Q: The site on this DUF4926 domain-containing protein mixes leucines and isoleucines with glutamates and lysines. How can a minibinder cover the greasy side chains while leaving the charged ones water or a partner?

The target is: MSALNNLINKRVIATIEGDDKTYDIIGTVINVDVNDYYFYEKGESIFITVTINPENELPEEIDVEELQNIPLENIRKA

The starting binder, of 67 residues, is: PSKALVERLKRKLEGVADVLGLPEKEVRKKFEEFIEKSEGFSDRELERAFLKQLNKTIIYLLAKKNN

Folding the sequences together gives this model.
Amino acid sequence: MSALNNLINKRVIATIEGDDKTYDIIGTVINVDVNDYYFYEKGESIFITVTINPENELPEEIDVEELQNIPLENIRKA
Amino acid sequence: PSKALVERLKRKLEGVADVLGLPEKEVRKKFEEFIEKSEGFSDRELERAFLKQLNKTIIYLLAKKNN
């Protein structure tokens, strides 16, 4: 858990899906969440998400101030 | 599973590992082990198994690195 703190303040690119297209959004990780999640019926999994403060204005269809609940697999180094 | 999906999942794991500064050799080894165990999986089965494996691998490698 503490090792995931290395994500805080990292500059990343997150892939976000809109209605008909995807966007690559540059921002800074400001929070990391680790959750227990059941995958399928009885499968246990750990689900890691991040909250990202965008560096630039977001596309109009993404009407939020912060990108929340972004799966870890959708980010990469900026 | 399709070759294109395997390559896409590999790139996802490598991208996250790069952000976290995880050792490239260990990351590659874990992905190869995962693919071997997933022989015969459909694309849907592989994606679901990958989600479980990705987070476990990340936590394992972070604990090892920070030990």

A: Substitutions probe that question, each design being compared with the best so far, the working design. Every structure and outcome here is a computed prediction, with no laboratory measurement behind it. At the outset, the binder cannot be placed reliably on the target.

Q: What does L20Y do in the binder's first helix?

A: It scores below the start and is dropped. Tyrosine adds a ring and a hydroxyl, but neither version docks convincingly, so no contacts explain the result.

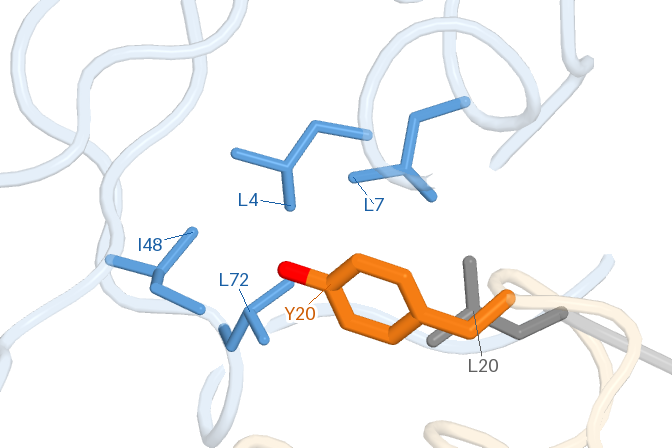
L20Y with target Leu4, Leu7, Ile48 and Leu72, showing the old side chain in gray, the new in orange and the target in blue. These views use one predicted model apiece and draw its polar contacts as dashes; the text goes by what most predictions agree on, which may be fewer bonds.

Q: And R44W, R48V and I59R, in the third helix?

A: That design is inferior by the score, so the start stays. Two arginines become hydrophobic and an isoleucine becomes charged, but the placement remains uncertain, as does the cause.

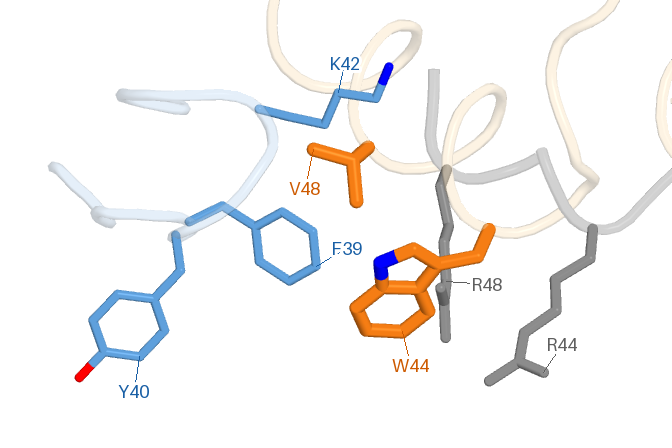
R48V and R44W with target Phe39, Tyr40 and Lys42.

Q: What about L13F with N55P?

A: The modelled interface improves greatly, and this becomes the working design. The binder now has a defined placement, with Pro55 in its third helix against target Ile46 and Ile48. Binder Phe13, in the first helix, makes no lasting contact. Proline's compact nonpolar ring plausibly suits those strand isoleucines, though either substitution could contribute.

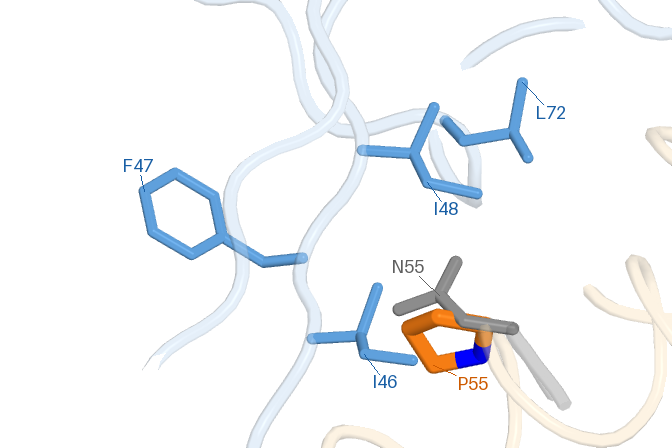
N55P with target Ile46, Phe47, Ile48 and Leu72.

Q: How does K3P fare?

A: It scores about level and is not kept. At the beginning of the binder's first helix, neither lysine nor proline engages the target steadily.

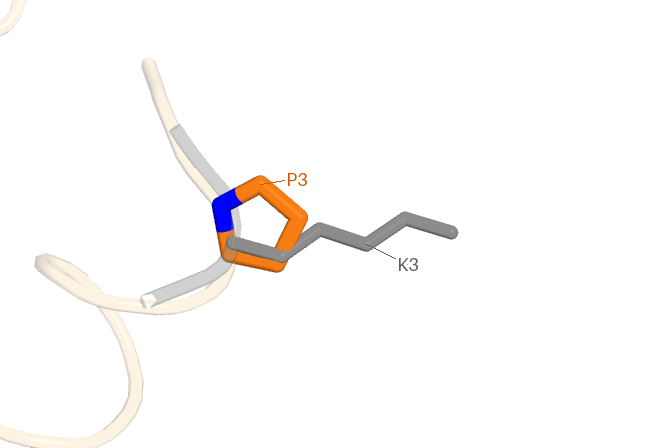
K3P, with no target residue near enough to draw.

Q: And I59M with L62A?

A: The score hardly moves, and the working design stands. In the third helix, Met59 keeps isoleucine's contacts with target Ile46 and Ile48 and adds Val34, while the shorter Ala62 keeps target Ala3 but loses Leu4. Binder Val19 also reaches target Lys10. Gains and losses may cancel.

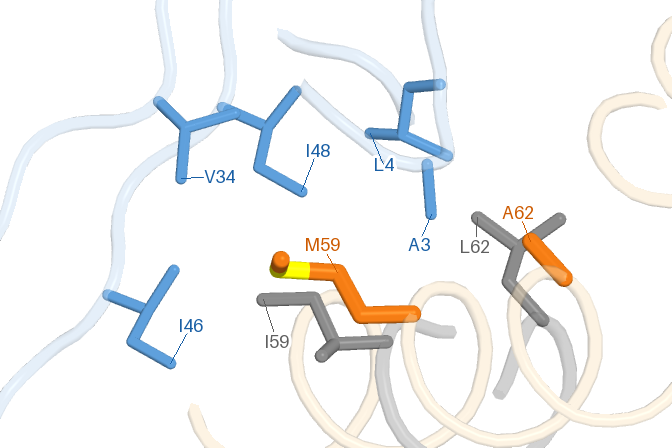
I59M and L62A with target Ala3, Leu4, Val34, Ile46 and Ile48.

Q: What happens with L51K?

A: It is predicted to boost binding and is carried forward. Leu51, in the third helix, lies against target Glu73; lysine only grazes Glu73 and Ile46, and binder Phe50 now meets Glu73. A positive side chain probably suits this acidic neighbor better, although no salt bridge appears.

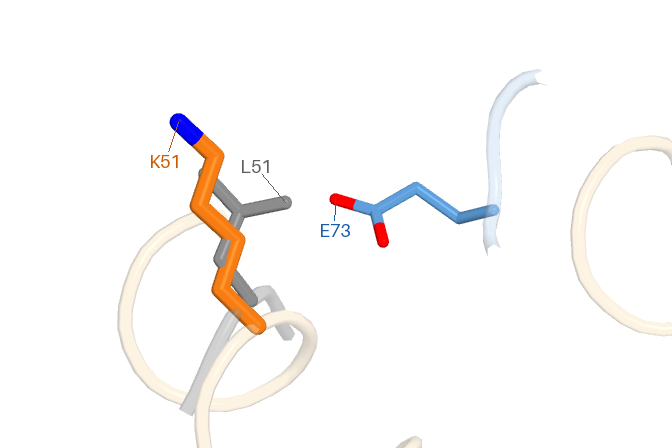
L51K with target Glu73.

Q: What of K56S, I58V and L62F together?

A: The modelled interface deteriorates sharply, and all are discarded. Beforehand, binder Lys56 brushes target Glu44 and Ile46, binder Ile58 rests on target Leu72, and binder Leu62 covers target Ala3 and Leu4. Afterward there is no reliable placement. Shrinking two side chains while enlarging another may spoil the third helix's fit.

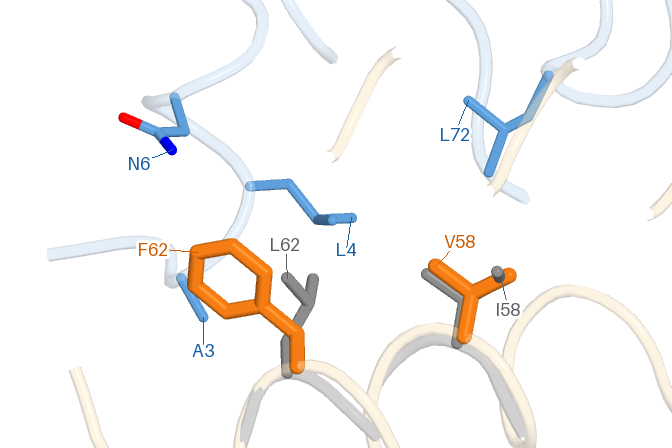
L62F and I58V with target Ala3, Leu4, Asn6 and Leu72.

Q: And K52Q?

A: It is superior by the score and joins the working design. Binder Lys52 only skims target Ser45, and glutamine has no consistent partner, so contacts don't explain the gain. Removing a positive charge beside binder Lys51 might help.

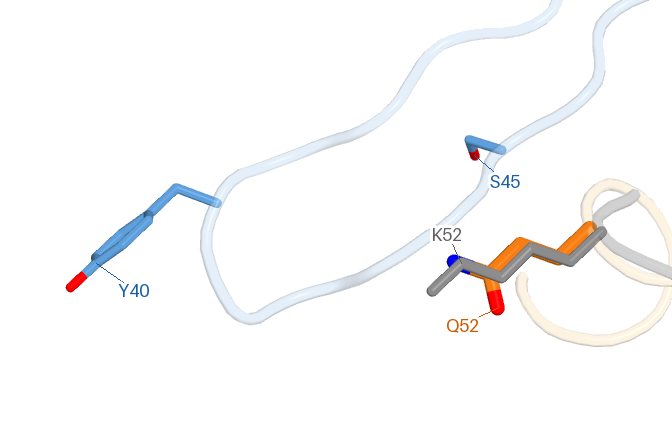
K52Q with target Tyr40 and Ser45.

Q: How does P55Y compare?

A: It scores far below the working design, so proline stays. Tyrosine retains target Ile46 and Ile48, adds Phe47 and Leu72, and hydrogen-bonds to Glu73 and the Ile48 backbone. Binder Val16 and Lys51 also pack against Glu73, the lysine forming a salt bridge. Yet binder Ile58 loses target Leu72. The large ring may shift the helix out of a snug fit, despite the extra contacts.

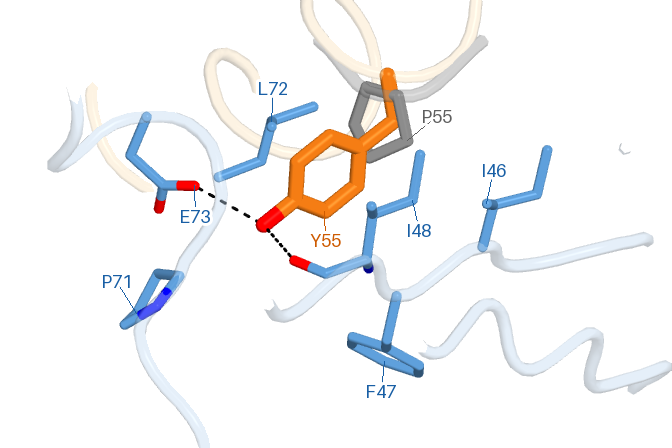
P55Y with target Ile46, Phe47, Ile48, Pro71, Leu72 and Glu73.

Q: What comes of V16W with I59L?

A: The pair is computed to be strongly unfavorable and is left behind. Binder Val16, in the first helix, sits on target Leu72, and binder Ile59 on target Ile46 and Ile48; with the substitutions, docking becomes uncertain. Tryptophan may be too bulky for valine's space, but its effect is not isolated.

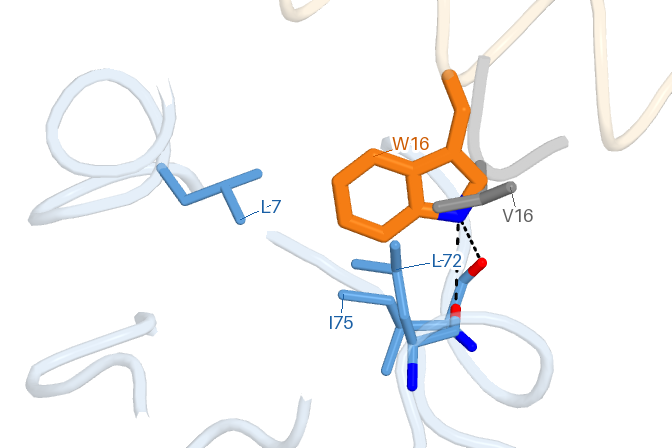
V16W with target Leu7, Leu72 and Ile75.

Q: And V16A, L54V and I59L?

A: The modelled interface improves, and all three are kept. Binder Ala16 still touches target Leu72 and gains a backbone-to-backbone hydrogen bond with target Ile75, which binder Val19 now contacts too. Binder Val54 stays against target Glu73, while binder Leu59 adds target Leu4 to Ile46 and Ile48. Smaller side chains may let the helices approach more closely. I59L is evidently tolerated here, which casts suspicion on tryptophan in the previous design.

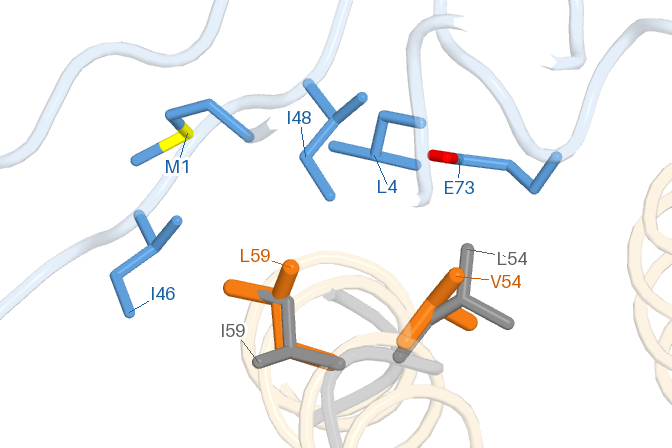
I59L and L54V with target Met1, Leu4, Ile46, Ile48 and Glu73.

Q: What do E39K and Q53F do?

A: Together they score above the working design and are adopted. Neither binder position, 39 in a loop or 53 in the third helix, holds a target contact before or after. Binder Gln52, however, gains a hydrogen bond to the backbone of target Ile46, suggesting an indirect benefit that can't be assigned to either substitution.

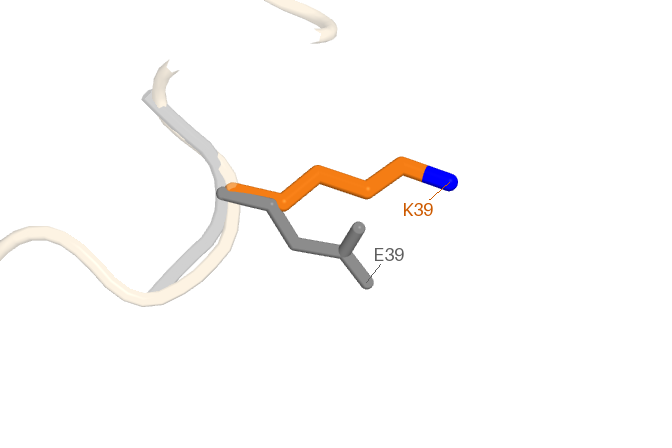
E39K, with no target residue within drawing range.

Q: What about L59Y?

A: It is predicted to diminish binding greatly, so leucine remains. Leucine covers target Ile46 and Ile48; tyrosine keeps Ile48 but trades Ile46 for Leu4 and Val34. Binder Gln52 also loses its hydrogen bond. Since isoleucine, methionine and leucine all maintain contact with Ile46, the larger, rigid ring probably disturbs the fit along that strand.

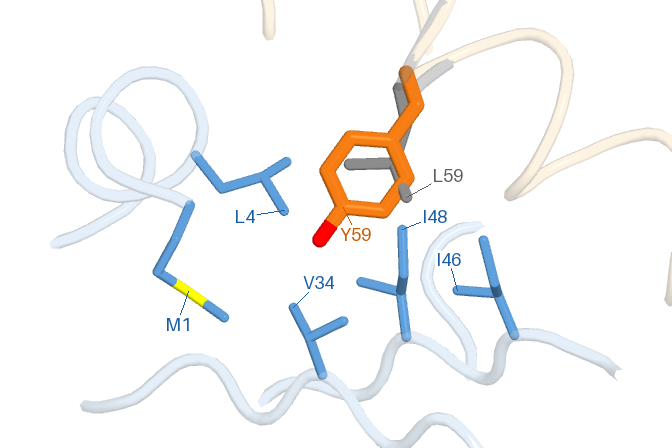
L59Y with target Met1, Leu4, Val34, Ile46 and Ile48.

Q: And Q52F with L62F?

A: This design is inferior by the score and is set aside. Binder Phe52 spreads over target Lys42, Ser45 and Phe47, but cannot make glutamine's hydrogen bond. Binder Phe62 adds target Asn6 to Ala3 and Leu4, and binder Val19 and Pro55 gain target Val12 and Phe47, respectively. The added packing may not repay the lost bond, though Phe62 could also be responsible.

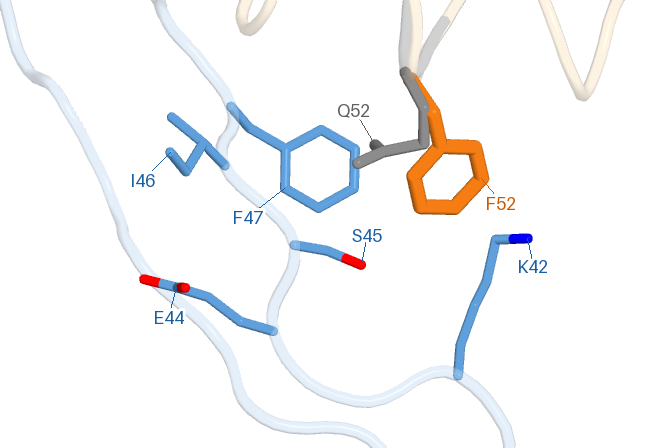
Q52F with target Lys42, Glu44, Ser45, Ile46 and Phe47.

Q: What does P55N, restoring the starting residue, do?

A: It is computed to be unfavorable, and proline is retained. Asparagine still contacts target Ile46 and Ile48 and adds a hydrogen bond to the Ile46 backbone, while binder Lys51 forms a salt bridge with target Glu73. Proline thus outscores both asparagine and tyrosine, suggesting that this spot prefers something compact and nonpolar, or benefits from proline's backbone shape.

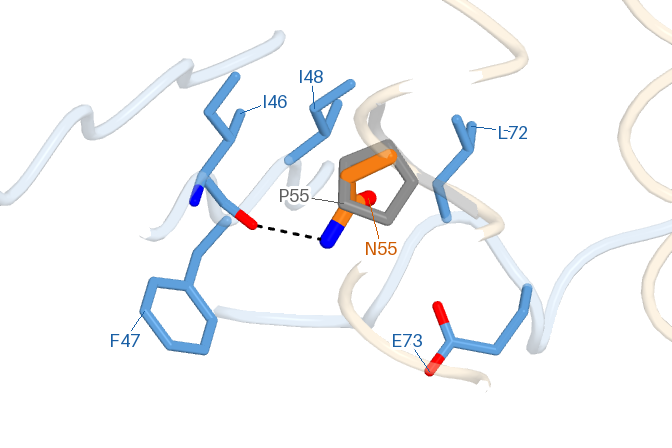
P55N with target Ile46, Phe47, Ile48, Leu72 and Glu73.

Q: How about L20W, R48L and L62Q?

A: The modelled interface deteriorates severely, and none is kept. Binder Leu48 removes a positive charge near target Lys42, and binder Trp20 adds target Leu72 to Leu4 and Leu7. But binder Ala16 loses Leu72 and binder Val19 loses Leu7, while binder Gln62 gives up Leu4 and scarcely reaches target Ala3. Crowding by tryptophan and lost hydrophobic cover could outweigh any relief from repulsion.

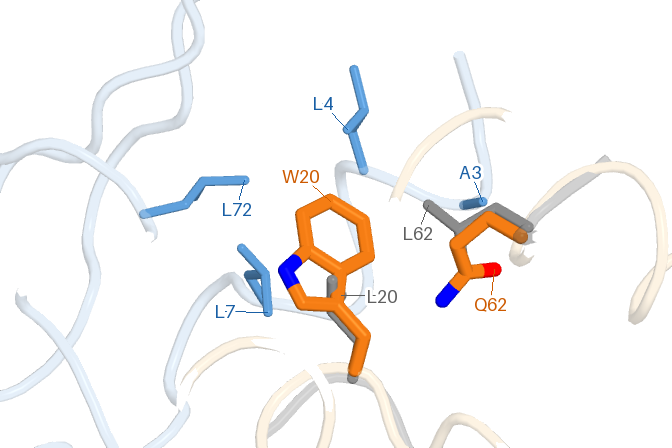
L20W and L62Q with target Ala3, Leu4, Leu7 and Leu72.

Q: And G15W?

A: It scores below the working design, so glycine stays. In the first helix, Gly15 lightly touches target Ile75 and Arg76, whereas tryptophan leans on Arg76 alone. Its bulk may hold the helix away from that strand.

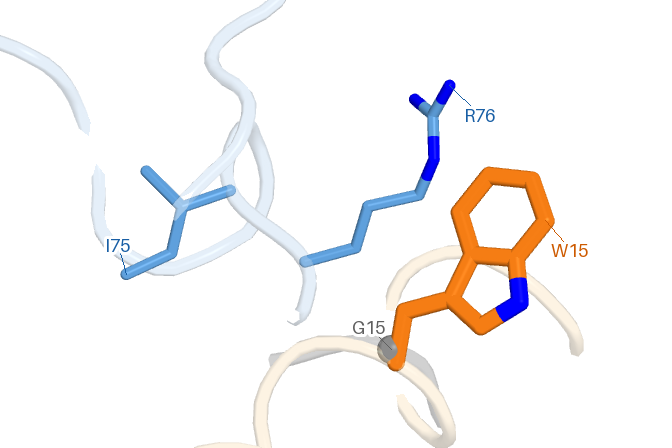
G15W with target Ile75 and Arg76.

Q: What happens with K12W and G15N?

A: They are predicted to diminish binding steeply and are not adopted. Binder Lys12 lies along target Glu73 and hydrogen-bonds to Asn74, with binder Gly15 close to the strand that follows. After the substitutions, no dependable placement remains. Losing lysine's polar interaction, filling glycine's space, or both could account for it.

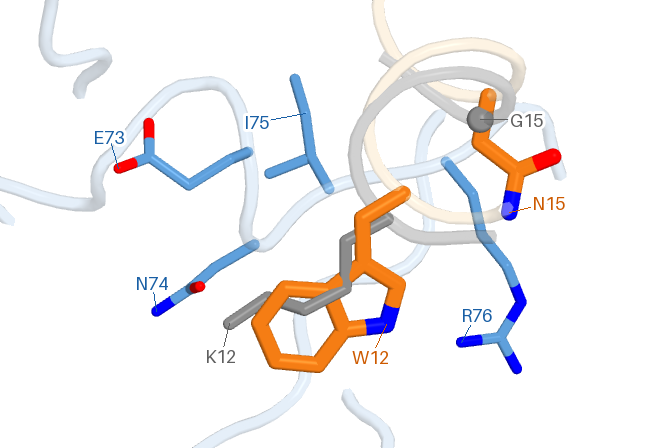
K12W and G15N with target Glu73, Asn74, Ile75 and Arg76.

Q: Which design is best overall?

A: The one carrying L13F, V16A, E39K, L51K, K52Q, Q53F, L54V, N55P and I59L. It scores far above the start, and its interface is predicted with confidence.

Its sequence is: PSKALVERLKRKFEGAADVLGLPEKEVRKKFEEFIEKSKGFSDRELERAFKQFVPKTILYLLAKKNN

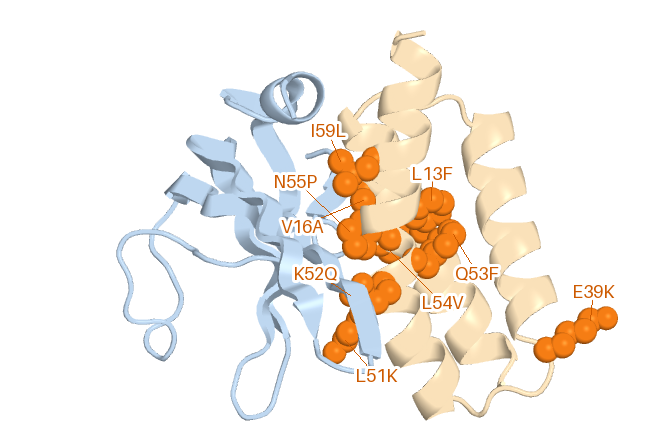
The final complex, with the target pale blue, the binder pale orange and side chains that differ from the start as orange spheres.

Q: So what does this target want from a binder?

A: The predictions favor modestly sized nonpolar side chains on two helices. In the binder's third helix, Pro55 and Leu59 cover target Ile46 and Ile48, Ile58 meets target Leu72, and Leu62 covers target Ala3 and Leu4. In its first helix, Ala16, Val19 and Leu20 together cover target Leu4, Leu7, Leu72 and Ile75, with Gly15 leaving room.

Around these, the favored design supplies polar partners: binder Gln52 for the backbone of target Ile46, binder Lys12 for target Asn74, and binder Asp18, never varied, in a salt bridge with target Lys77. Lysine is preferred to leucine at binder position 51, near target Glu73.

The predictions argue against large aromatics at binder positions 15, 55 and 59, and less conclusively at 12, 16, 20, 52 and 62. They favor preserving the close fit along the target's strands over adding contacts that disturb it.